The target is an IclR-ED domain-containing protein from Acetobacter tropicalis.

Target sequence: MRSRIGKRMPLASTGLGKALMLDLPESEWRTLYNVALSHPATPHARLPDWSDYRAGLRQSGLMSCAFDLEENEPGIRCVAAPIRDAGGKVVAAVSLASATIYMSEIRMHELAPSVVATAQAVSRELGCVVS

Starting minibinder sequence: RPALPAPLGSRAYLSVERKDGSPVDDPVAFVFDEDSRVHAGVRDGDEVYVVRADPSDRDRRRIHIVVD

All structures and binding effects described here are computational predictions, not experimental measurements.

The first candidate, L4H/S36I, is expected to reduce affinity sharply relative to the starting design, our initial reference. Binder Leu4 rests against target Ser114, while binder Ser36 grazes target Leu96, Ala97, Ser98 and Met103. With both loop residues replaced, no reliable binding mode emerges. Lost packing or crowding by the branched isoleucine could be responsible.

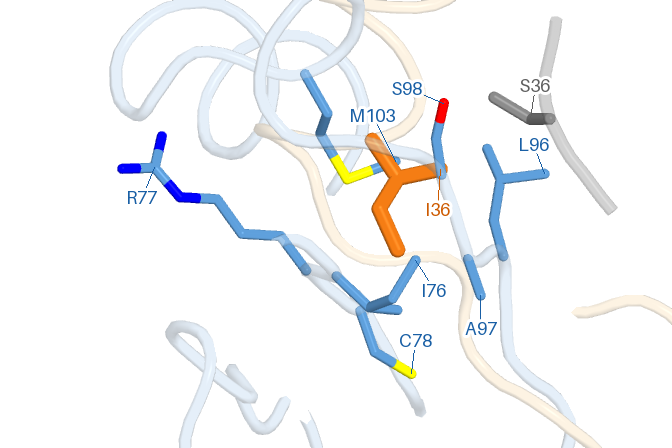
S36I overlaid on the reference pose near target Leu96, Ser98 and Met103, with the old side chain gray, the new one orange and target residues blue. Here and below, any dashes link polar atoms that lie close in one sampled model; the text counts only contacts that most of the models share.

For F32L/D46L, a large drop in affinity is predicted. In the reference, binder Phe32 packs against target Leu96, and binder Asp46 touches target Leu32 and forms a backbone hydrogen bond with target Leu11. The candidate has no dependable pose, and this pair alone cannot separate losing the ring from losing the charge.

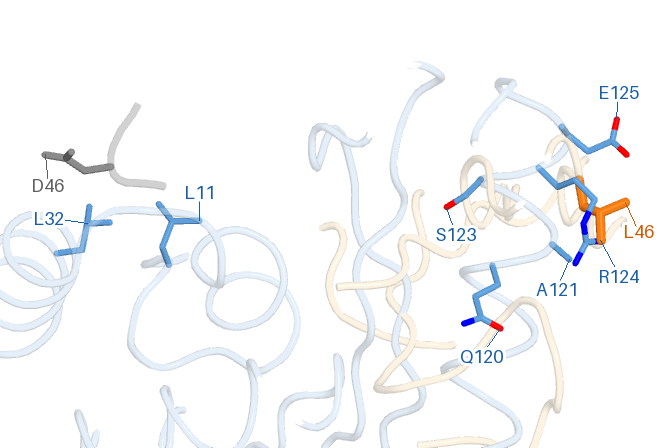
D46L overlaid on the reference pose, with target Leu11 and Leu32.

R52L is also expected to weaken binding greatly. Binder Arg52 sits in a loop with no persistent target contact, yet leucine here leaves the complex poorly defined. The contacts do not explain this.

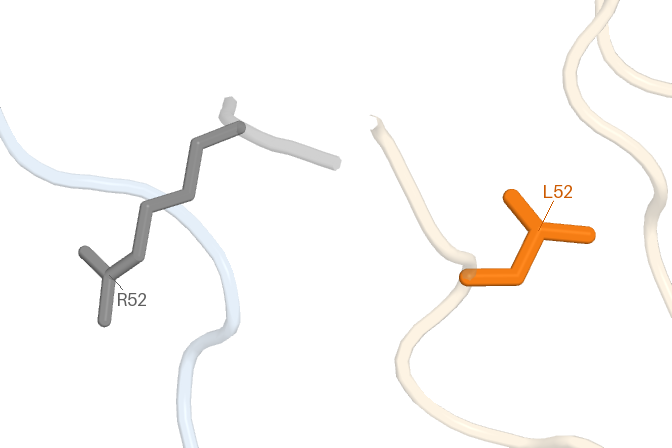
R52L overlaid on the reference pose, with no target residue close enough to draw.

With V42I, predicted affinity falls steeply. Binder Val42, in the third strand, packs against target Ala92. Isoleucine adds only a methylene group, but the model can no longer place the binder reliably, suggesting that this spot has little spare room.

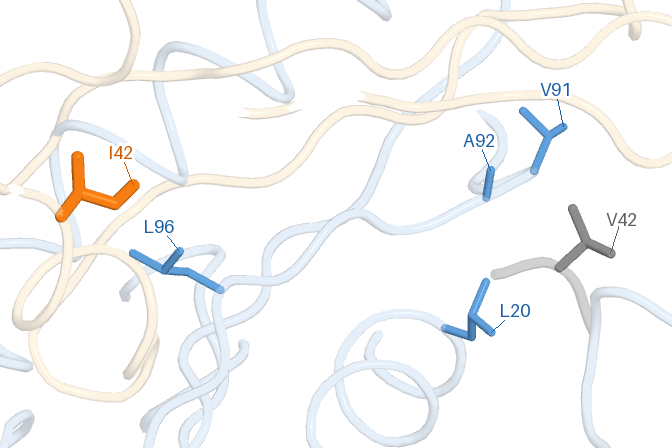
V42I overlaid on the reference pose, with target Leu20, Val91 and Ala92.

The charge reversal R43E is expected to cost much of the affinity. Binder Arg43, also in the third strand, lies against target Leu11 and forms a salt bridge with target Glu28. Glutamate would turn that attraction into repulsion, a plausible reason why no convincing complex is found.

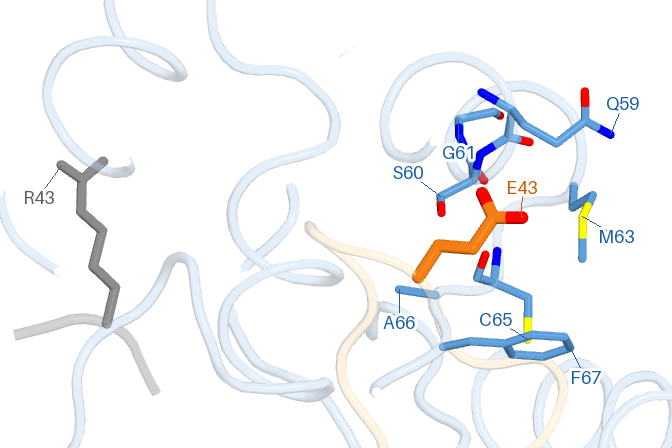
R43E overlaid on the reference pose, with target Gln59, Met63 and Phe67.

R37L brings a large predicted loss of affinity. Binder Arg37 pairs its backbone with target Ala97. Leucine could in principle make the same hydrogen bond, so the contacts do not show why the binding mode becomes uncertain.

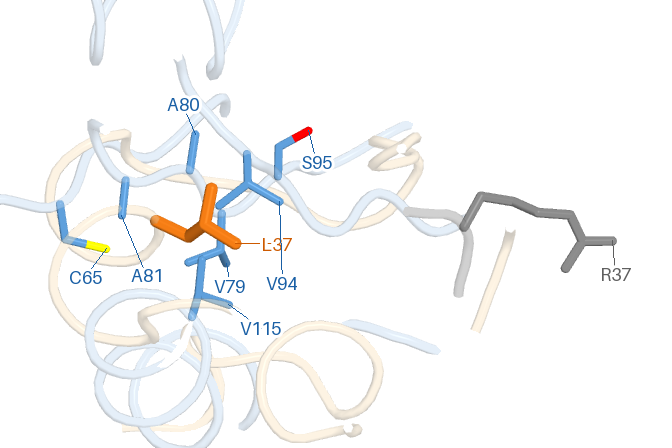
R37L overlaid on the reference pose, with target Val79, Val94 and Ser95.

D25S is expected to enhance affinity and becomes the reference. Asp25, in a binder loop, holds a negative charge close to target Glu125. The small, neutral serine packs against that glutamate instead, so the gain probably comes from relieving repulsion while staying in contact.

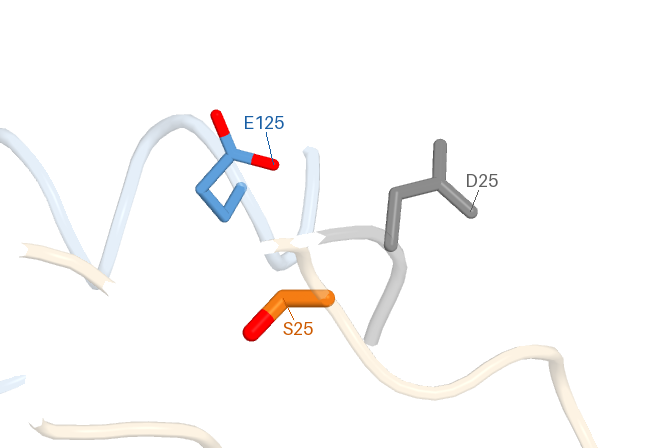
D25S beside target Glu125.

A40R/I65L is predicted to bind far more weakly than this new reference. Binder Ala40 lightly touches target Leu16, Ala93 and Val94, and binder Ile65 brushes target Ile83 and Ala92. The candidate yields no trustworthy pose. A long, charged arginine seems ill suited to these nonpolar surroundings, although I65L may contribute.

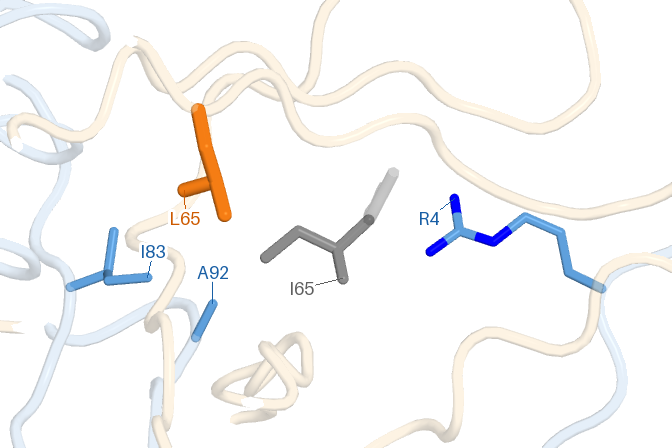
I65L overlaid on the reference pose, with target Ile83 and Ala92.

Tested alone, D46L is expected to reduce affinity severely. Binder Asp46 bonds to target Leu11 through its backbone and packs against target Leu32 and Val35. Leucine looks like a match for those neighbors, yet the pose becomes unreliable. Aspartate may help shape the loop, and its replacement could account for the earlier F32L/D46L result.

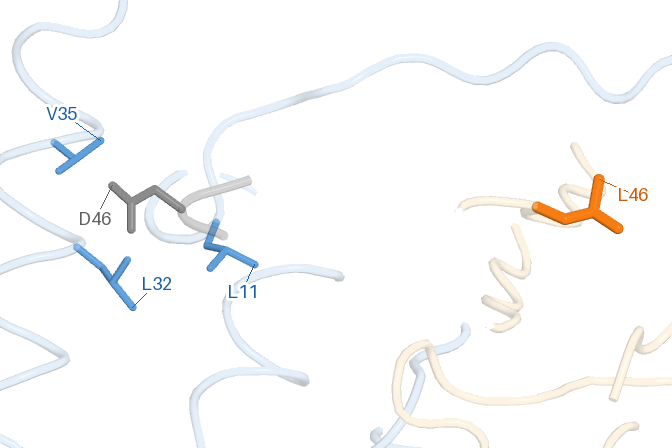
D46L overlaid on the reference pose, with target Leu11, Leu32 and Val35.

For R18E, the prediction is much weaker binding. Arg18, in the binder's first strand, packs on target Leu126 and hydrogen-bonds to its backbone. Glutamate cannot donate a side-chain hydrogen bond as arginine does, which may be why the binder finds no settled position.

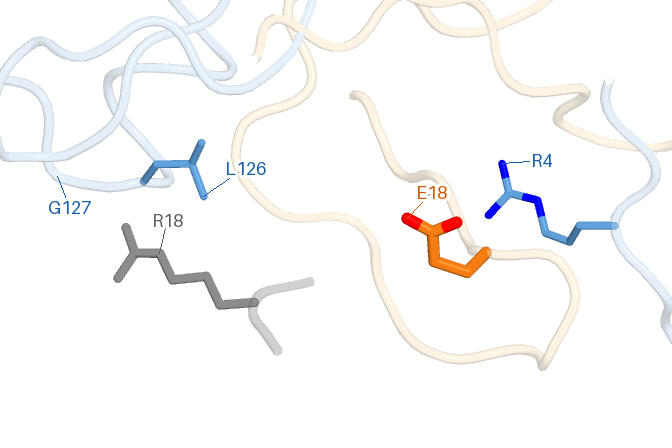
R18E overlaid on the reference pose, with target Arg4, Leu126 and Gly127.

An increase in affinity is expected from V51L, which is carried forward. In the binder's fourth strand, Val51 grazes target Arg4, whereas Leu51 grazes target Gly6. Binder Tyr49 also loses its hydrogen bond to the backbone of that glycine. These contacts offer no clear reason for the gain.

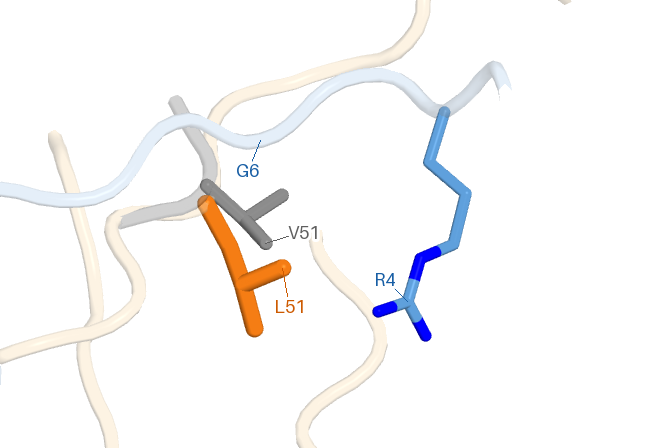
V51L with target Arg4 and Gly6.

E47L/D54M is expected to lower affinity substantially. Binder Glu47 packs against target Arg8 and Met9 and hydrogen-bonds to target His39, while binder Asp54 touches target Ile5. No credible pose remains with both acids replaced. Leucine cannot make glutamate's polar interactions, but the loss cannot be assigned to one mutation.

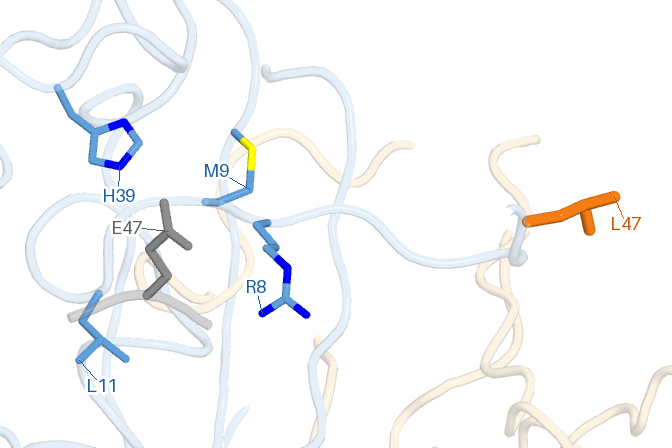
E47L overlaid on the reference pose, with target Arg8, Met9 and His39.

Predicted affinity rises with H39F/Y49T, making it the reference. Binder Phe39 keeps the backbone hydrogen bond that histidine makes with target Ser95 and adds packing against target Ala97. Binder Thr49 retains tyrosine's contact with target Gly6 but gives up target Arg8. Extra nonpolar packing and threonine's preference for strands could each help.

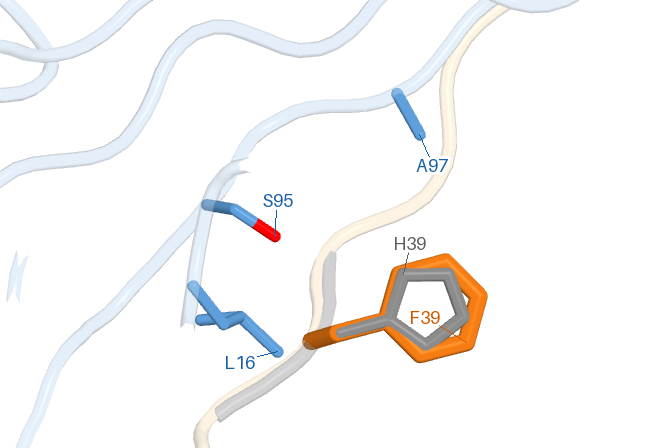
H39F with target Leu16, Ser95 and Ala97.

L14W/V50W is expected to reduce affinity considerably. Binder Trp14 touches target Val94 and Val122, as leucine does. Binder Trp50 keeps valine's contacts with target Lys7, Met9 and Leu16, adding a backbone bond to target Gly6 and packing on target Thr14. However, binder Arg18 stops packing on target Leu126, and binder Phe30 leaves target Val115. The bulky rings may gain local contact at the expense of the overall fit.

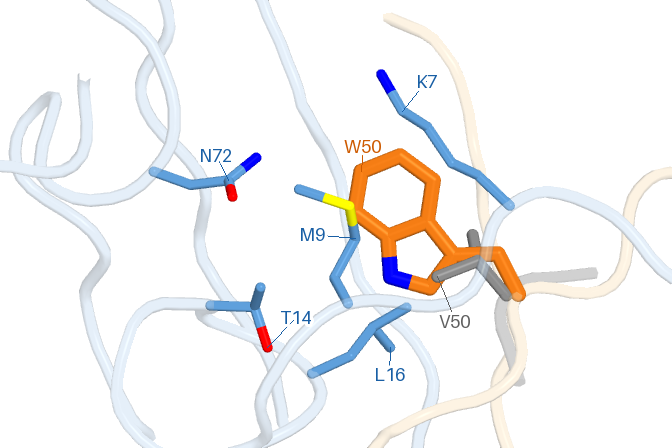
V50W with target Lys7, Met9, Thr14 and Leu16.

Much lower affinity is predicted for F39H/R43V. The binder gives up the ring that packs on target Ala97 and the arginine that pairs with target Glu28, and its placement becomes uncertain. Earlier references dock with histidine at position 39, so suspicion falls mainly on R43V, which, like R43E, removes the salt bridge.

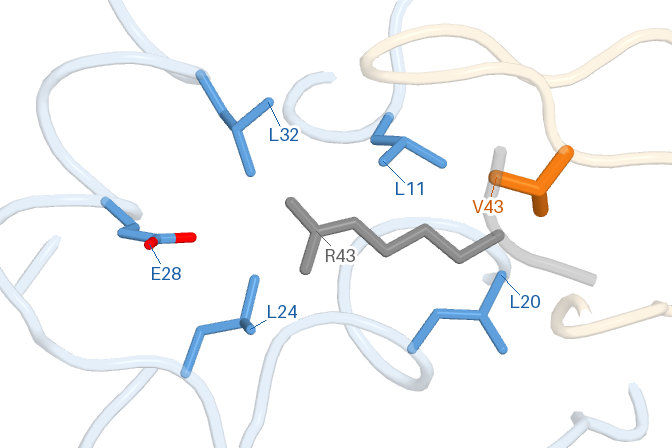
R43V overlaid on the reference pose, with target Leu11, Glu28 and Leu32.

V28Y/F39T carries a large expected penalty in affinity. Binder Val28 packs against target Ala121 and Val122, but tyrosine keeps only the alanine contact. Binder Thr39 retains the backbone pairing with target Ser95 and adds a hydrogen bond to it, while losing target Ala97. The new polar contact apparently does not make up for the lost packing.

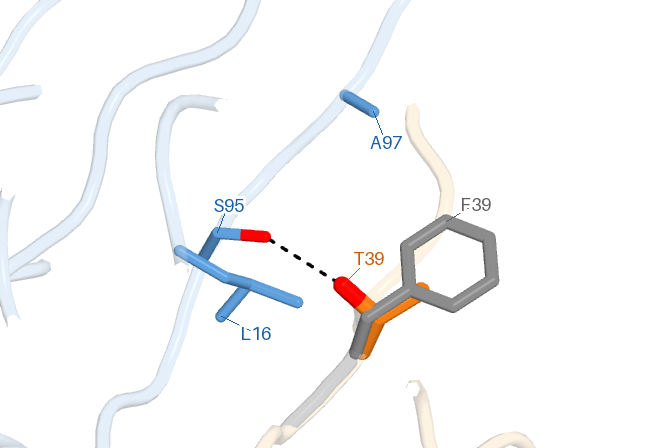
F39T with target Leu16, Ser95 and Ala97.

F30M/A40F is expected to reduce affinity by a wide margin. Binder Phe30 spans target Leu96, Ser114, Val115 and Thr118, whereas methionine makes no lasting contact. Binder Phe40 packs against target Ile83 and Val94, going beyond alanine's light touch, but binder Leu14 loses that same valine. Losing the ring at 30 or crowding at 40 could explain the result.

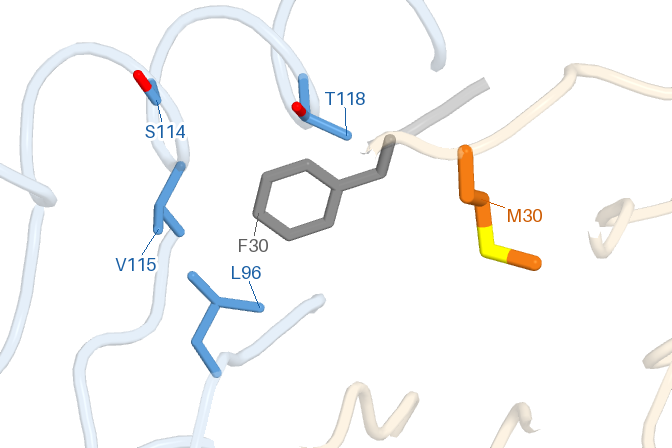
F30M with target Leu96, Ser114, Val115 and Thr118.

The best design overall combines D25S/H39F/Y49T/V51L. It has a confidently modelled interface and is expected to bind far more strongly than the starting design.

Final sequence: RPALPAPLGSRAYLSVERKDGSPVSDPVAFVFDEDSRVFAGVRDGDEVTVLRADPSDRDRRRIHIVVD

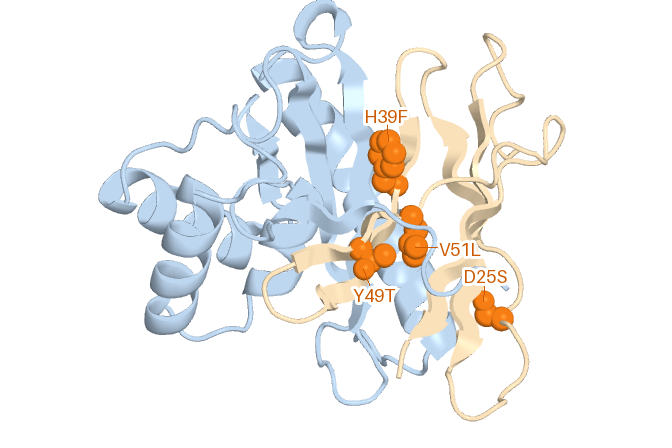
The final complex, with the target pale blue, the binder pale orange and side chains that differ from the start shown as orange spheres.

The predictions favor a binder that pairs with two stretches of target backbone. Binder Arg37, Phe39 and Gly41 run along target Ala97, Ser95 and Ala93, while binder Asp46, Val48 and Val50 follow target Leu11, Met9 and Lys7. Beside these, the favored packing uses medium-sized aliphatic residues at binder positions 14, 16 and 28 against target Val122, valine at 42, and phenylalanines at 30 and 32 against target Leu96. Phe39 and Thr49 are favored as a pair, and Leu51 for reasons that remain unclear.

Among polar residues, the predictions favor a small neutral side chain at binder position 25 near target Glu125, Arg43 opposite target Glu28, and Arg18 at the backbone of target Leu126. Binder Asp44 and Glu47 pair with target Arg8, and binder Asp33 with target Arg107. The models argue against placing acids near target Glu28 or Glu125, against swapping binder Arg37, Asp46 or Arg52 for leucine, and, less certainly because those mutations come in pairs, against bulky side chains at binder positions 14, 28, 40 and 50.